Nanobody edits against a cupin domain protein

The target is a cupin type-1 domain-containing protein from Pseudomonadota: MTKSVAITINEEFSRVKFLKNRTPETNDEETKDAFALLSEYRDGGIYVAHYSGFSEWERHLNGDEFVQILGGETMLILLEGNQEKRNNLSSGQMLVIPKGVWHRFESANGVKVMTITPQPTEHSTERPIGT

The starting binder is a nanobody: QVQLQESGGGLVQPGGSLRLSCAASGRTDNILYSSWFRQAPGKEREFVATAVWSSGRTFYADSVQGRFTVSRDNAKNTVYLQMNSLKPEDTAVYYCAIVLNSPGSRPKSYWGQGTQVTVSS

Predicted starting complex, target first:
Amino acid sequence: MTKSVAITINEEFSRVKFLKNRTPETNDEETKDAFALLSEYRDGGIYVAHYSGFSEWERHLNGDEFVQILGGETMLILLEGNQEKRNNLSSGQMLVIPKGVWHRFESANGVKVMTITPQPTEHSTERPIGT
Amino acid sequence: QVQLQESGGGLVQPGGSLRLSCAASGRTDNILYSSWFRQAPGKEREFVATAVWSSGRTFYADSVQGRFTVSRDNAKNTVYLQMNSLKPEDTAVYYCAIVLNSPGSRPKSYWGQGTQVTVSS
Repeated sequence: MTKSVAITINEEFSRVKFLKNRTPETNDEETKDAFALLSEYRDGGIYVAHYSGFSEWERHLNGDEFVQILGGETMLILLEGNQEKRNNLSSGQMLVIPKGVWHRFESANGVKVMTITPQPTEHSTERPIGT
Repeated sequence: QVQLQESGGGLVQPGGSLRLSCAASGRTDNILYSSWFRQAPGKEREFVATAVWSSGRTFYADSVQGRFTVSRDNAKNTVYLQMNSLKPEDTAVYYCAIVLNSPGSRPKSYWGQGTQVTVSS
């Protein structure tokens, strides 16, 4: 029987490596230790990450994604058709990404982020064409 | 690292049944979730079903609830979608997806190339 225990998020970040200069082409070995799955949650997970640079494009067809910034700053870019909605987020701010919306993080100086992410994720290194 | 192969699609009459298979090969230890999605012509890809590997819990889209069943065979690394009481609106390309947990790295999602299901008289 699995026991529920409290997770101290700041302690989890002490074990999370700061990945500098991430790009959409950064591979799994390069991202090693920069991400942590804190817990499974429904059909997805609760994740934390610490990096600078920018992620690939992603979307989650199975539900909305909760995003909370726990440190630093990031631009969170949502695609509405062919137009970008740009959200500058800093520590203490959150945003819910709607189901099916392509998005990307861009952080010049680094961000500590927590997400509640329904899975699976669609990934794209290139900007997706309006579907 | 991981390759997915769907099979079992085809042409079937309304009210019929099909069983889709998704065989995973490569590094398939630590699978967290297995999912089915579909995409009809001119429409966006939509969720169909998910199985959580740790608990066996399943989730279904409202449109298929009670008609479709997702299951798995751990020994064969294969995920199944049993589709019963098929309707013309179930016509689509069906995609399998899996999510792996690589400790310390971001979770990686893998997608198959799809199998066509056509429900028509």

The binder's CDR3 lies against the target's D28, D33 to F35, Y47 and E56. Its CDR1 and CDR2 face the target's E40 to G44, while framework and CDR residues together cover L61, N62 and Q119 to H123. Numbering runs sequentially along each chain, not by an antibody scheme, and all edits are in the binder. Every structure and change in binding here is computed, not measured.

Q: Which better describes the V99I/G104S mutant: a stronger predicted binder than the starting design, or a weaker one?

A: A much weaker one. In CDR3, V99 rests against the target's Q119 and P120, and G104 makes backbone hydrogen bonds with the target's D33 and A34. Both edits add bulk, but the mutant cannot be placed reliably, so no new contacts show which is responsible.

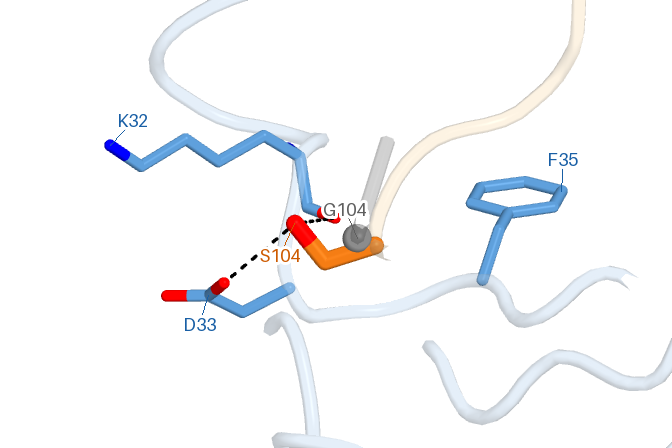
G104S near the target's K32, D33 and F35, with the old side chain gray, the new one orange and target residues blue. These views use one predicted model apiece and draw its polar contacts as dashes; the text follows the consensus of the predictions, so the two can differ.

Q: Briefly: Y33S/F59L and predicted binding?

A: Essentially no effect. In CDR1, Y33 lies against the target's D43, G44 and Q119 and hydrogen-bonds to the G44 backbone, whereas serine only grazes D43 and Q119. In CDR2, L59 keeps the phenylalanine's contact with target D43 but loses R42. CDR3 gives up hydrogen bonds to target A34 and D28. New contacts may compensate, as binder L32 reaches E40 and G44, and binder V52 reaches D43. The starting design stays.

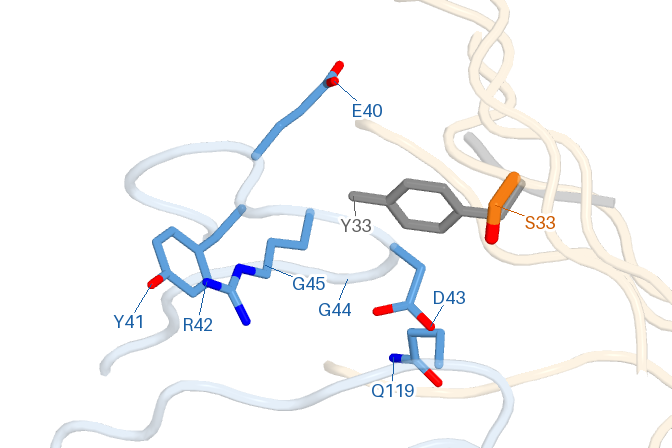
Y33S with the target's E40, D43, G44 and Q119.

Q: Would you expect S54H/V99I to destabilise the binder–target complex?

A: Yes, it is predicted to be greatly destabilised. The edits replace S54 in CDR2, which hydrogen-bonds to target E40, and V99 beside the target's Q119 and P120. No dependable pose emerges. Both mutants with V99I fare badly, suggesting that isoleucine fits poorly here, though neither isolates it.

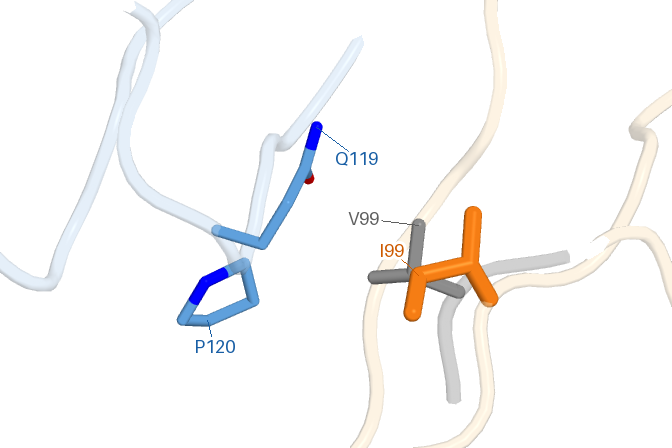
V99I beside the target's Q119 and P120.

Q: Predicted gain, loss or no change from S35D/V52Y?

A: A large loss. S35 in CDR1 sits against target P120, and V52 in CDR2 only brushes the target's E40, R42 and D43. The mutant's placement is uncertain. Burying a charge against proline could be costly, and tyrosine could crowd the neighbouring loop, but the two effects cannot be separated.

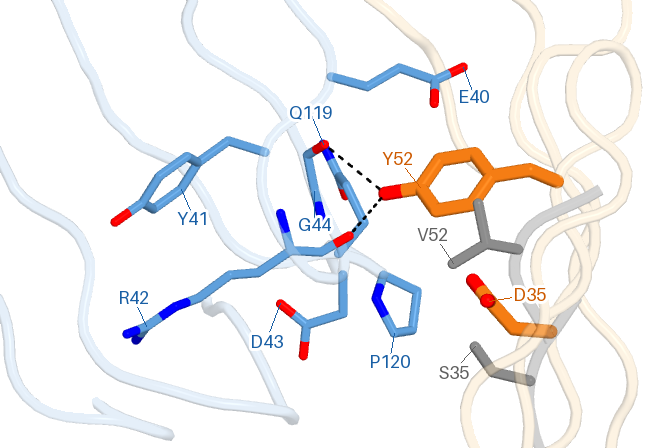
S35D/V52Y with the target's E40, R42, D43 and P120.

Q: Where does P103R stand in predicted binding relative to the best design so far?

A: Ahead of it. P103 in CDR3 has no lasting target contact, and arginine only skims the target's K32 and D33. The new contacts lie further along the loop: binder R106 forms a salt bridge with target D28, Y110 hydrogen-bonds to D28, and P107 settles against target F35. Removing proline may let the loop seat better, and positive charge may suit this acidic region. P103R is carried forward.

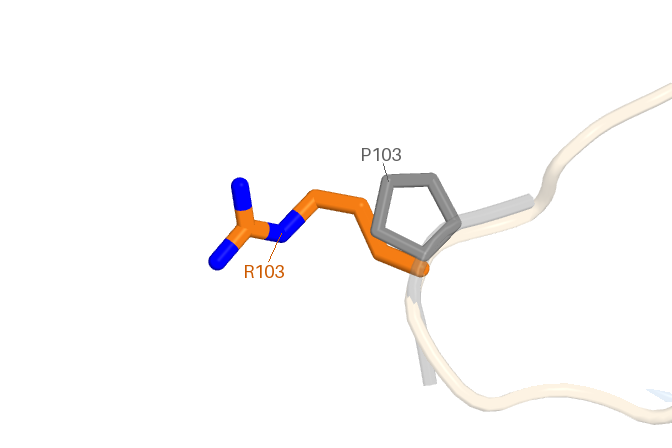
P103R, with no target residue close enough to be drawn.

Q: Is Y33K/R103V predicted to be a stronger binder than the best design so far, or a weaker one?

A: A weaker one. Lysine trades the tyrosine's broad contact with the target's D43, G44 and Q119 for a hydrogen bond to the D43 backbone, without forming a salt bridge. V103 brushes target D28 in place of K32 and D33, and gives up a positive charge. Either edit may contribute, and new CDR3 hydrogen bonds to the target's T31, K32 and L37 evidently do not make up the difference.

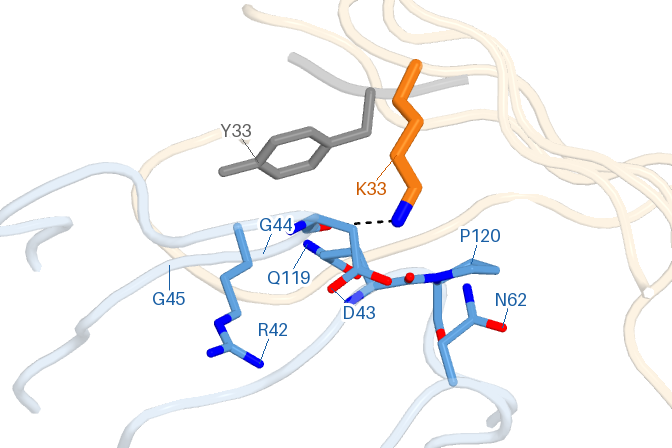
Y33K with the target's D43, G44 and Q119.

Q: In brief, what is Y33D predicted to do to binding?

A: It impairs it severely. The tyrosine's contacts with the target's D43, G44 and Q119 give way to a complex that cannot be modelled with confidence. Losing the ring is an unlikely explanation by itself, since serine is tolerated in Y33S/F59L. More probably, aspartate is repelled by the target's acidic D43 and nearby E40.

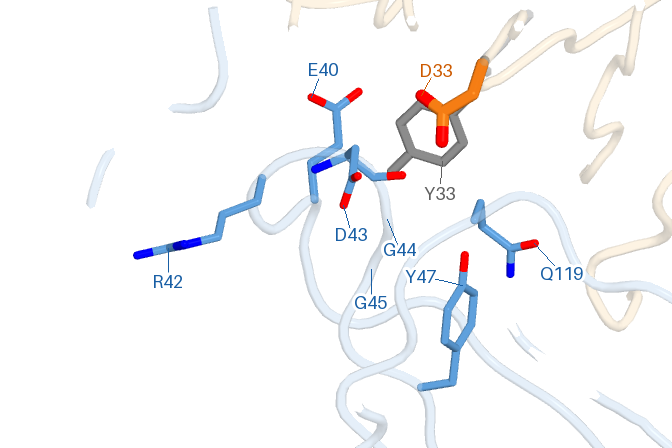
Y33D with the target's E40, D43, G44 and Q119.

Q: Would you expect G104R/S105R to destabilise the complex?

A: No, it is predicted to be stabilised. G104 offers only backbone hydrogen bonds, to the target's D33, A34 and F35. R104 keeps the one to D33, adds a salt bridge with that residue and hydrogen-bonds to the backbone of target R15. R105 exchanges the serine's bond to the target's D28 backbone for a salt bridge with E29, and lies along K32 despite their like charges. Binder R103 also gains backbone pairing with target L37. Matching the acidic surface probably helps, though the credit belongs to the pair. Both edits are carried forward.

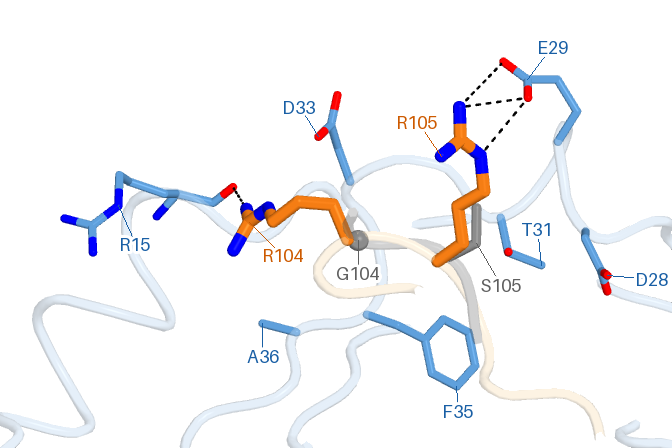
G104R/S105R with the target's R15, D28, E29 and D33.

Q: Gain, loss or no change in predicted binding from R105S/Y110H?

A: A loss. Serine at 105 gives up the salt bridge with target E29 and only lightly touches D28, T31, K32 and F35. Histidine at 110, also in CDR3, loses the tyrosine's hydrogen bond to target D28 and finds no steady partner. Either lost link to the acidic helix could matter.

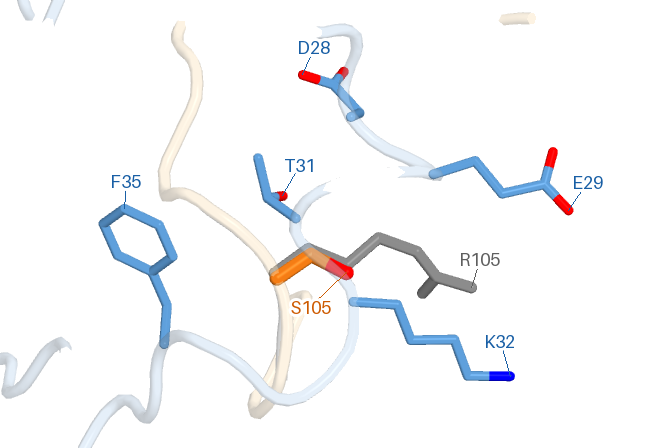
R105S with the target's D28, E29, T31 and K32.

Q: Where do the predictions place R105S/S109D relative to the best design so far?

A: Behind it. The salt bridge to target E29 goes again. In CDR3, S109 hydrogen-bonds to target Q119 and the T121 backbone, and aspartate loses both bonds while still touching P120 and T121 and bonding to H123. Binder K108 gains a salt bridge with target D28, but R106 loses target T31 and Y110 loses D28. The recurrence of R105S hints that the arginine is useful, without proving it.

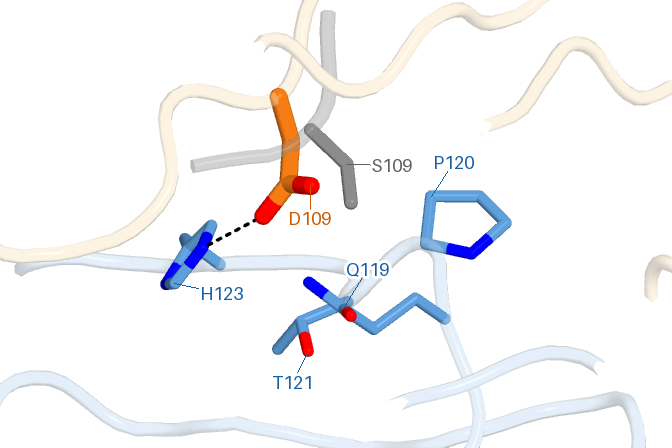
S109D with the target's Q119, P120, T121 and H123.

Q: Which better describes S109A: a stronger predicted binder than the best design so far, or a weaker one?

A: A weaker one. Removing just the hydroxyl leaves contact with target P120, while the hydrogen bonds to Q119, T121 and H123 disappear. Binder W111 also loses its bond to the T121 backbone, V99 loses Q119 and Y110 loses D28, although K108 pairs with D28. The serine appears to hold the end of CDR3 against this target loop.

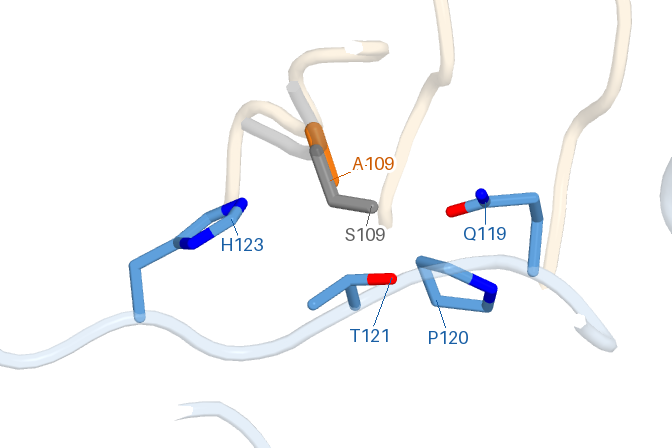
S109A with the target's Q119, P120, T121 and H123.

Q: Briefly: S54L/V99L and predicted binding?

A: No clear effect. L54 replaces the serine's hydrogen bond to target E40 with simple contact. L99 still touches target Q119 but leaves P120, and binder T50 gains a hydrogen bond to target N62. Leucine is as large as isoleucine, so any difficulty at 99 may concern shape more than size. Neither edit is kept.

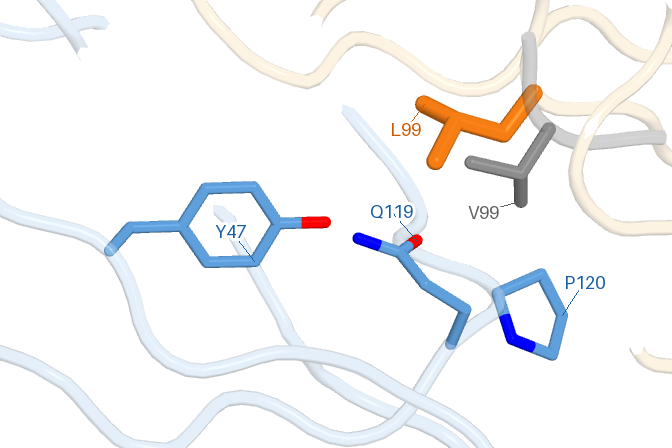
V99L with the target's Y47, Q119 and P120.

Q: Would you expect S35N/S109R to destabilise the complex?

A: Yes, it is likely to be badly destabilised, and no trustworthy pose is found. Both serines sit against target P120, and S109 also hydrogen-bonds to Q119, T121 and H123. Larger side chains plausibly crowd this close fit, though either edit could be the cause.

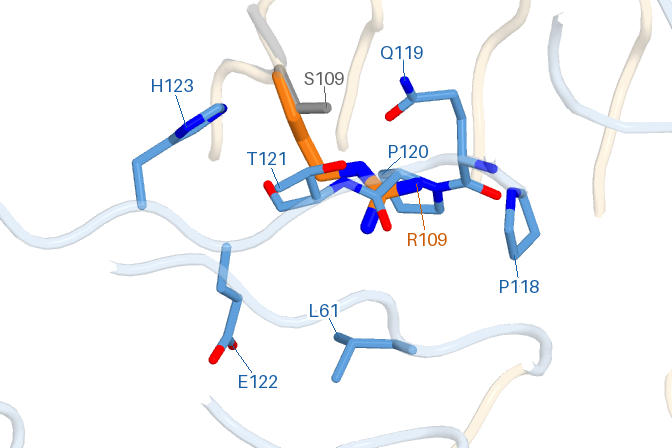
S109R, with the mutant laid onto the earlier design's pose, beside the target's Q119, P120, T121 and H123.

Q: Predicted gain, loss or no change from Y33T/V99S?

A: A gain. T33 only grazes the target's D43 and Q119, giving up the tyrosine's contact with G44, and S99 touches Q119 but no longer P120. Binder F37 gains contact with target N62, while R45 loses its salt bridge with target E122 and Y110 its bond to D28. The contacts do not explain the result. Smaller polar residues may simply fit more easily around Q119. Both edits are carried forward together.

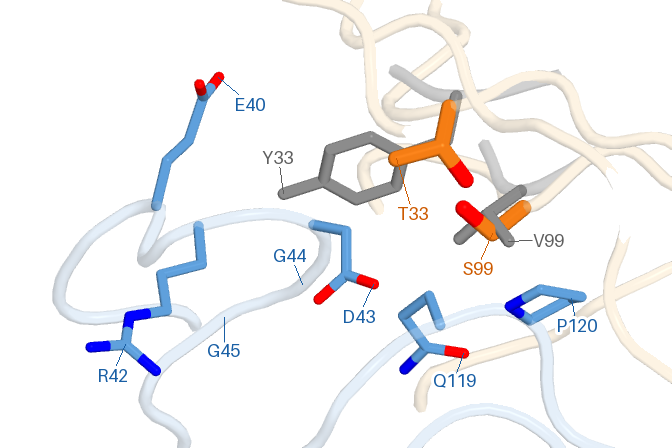
Y33T/V99S with the target's D43, G44, Q119 and P120.

Q: Where does R57H stand in predicted binding relative to the best design so far?

A: About level. R57 in CDR2 only brushes target R42, and histidine makes no steady contact. Any relief from separating like charges seems negligible at this edge of the interface, and the edit is not kept.

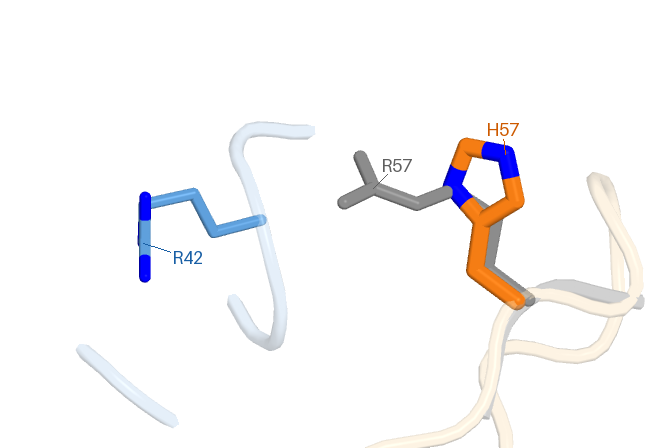
R57H near the target's R42.

The best design overall carries Y33T/V99S/P103R/G104R/S105R and is predicted to bind far better than the start, with a confidently modelled interface: QVQLQESGGGLVQPGGSLRLSCAASGRTDNILTSSWFRQAPGKEREFVATAVWSSGRTFYADSVQGRFTVSRDNAKNTVYLQMNSLKPEDTAVYYCAISLNSRRRRPKSYWGQGTQVTVSS

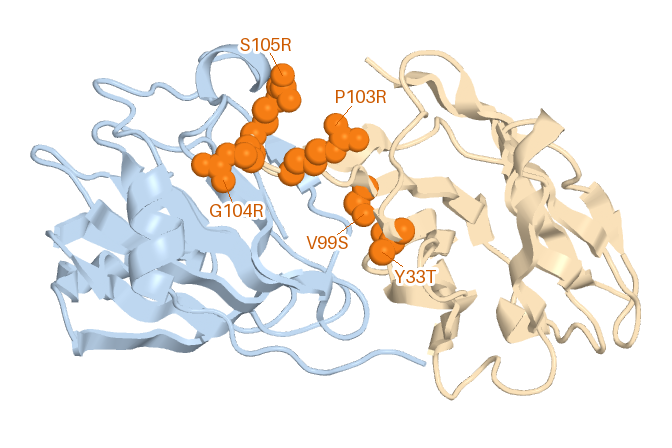
The final complex, with the target pale blue, the binder pale orange and side chains that differ from the start as orange spheres.

Against this target, the predictions favor a positively charged CDR3 facing the acidic D28, E29, D33 and E56. Arginines at binder positions 104 to 106 supply the salt bridges, arginine at 103 is preferred to proline, and P107 rests on the target's F35 and Y47. Around target P120, they favor keeping the binder's small S35 and A97, and especially S109 with its hydrogen-bonding hydroxyl. The framework's F37, R45, F47 and W111, never edited here, cover the target's L61, N62 and P120 to E122.

Near target Q119, the predictions favor small, neutral, polar residues at 33 and 99 as a pair, while the CDR2 positions 54, 57 and 59 look more forgiving. The clearest edits to avoid are aspartate at 33 and removal of the hydroxyl at 109. Isoleucine at 99, lysine at 33, larger residues at 35 or 52, charged residues at 109 and loss of R105 also look unfavorable, though each is seen only alongside another edit.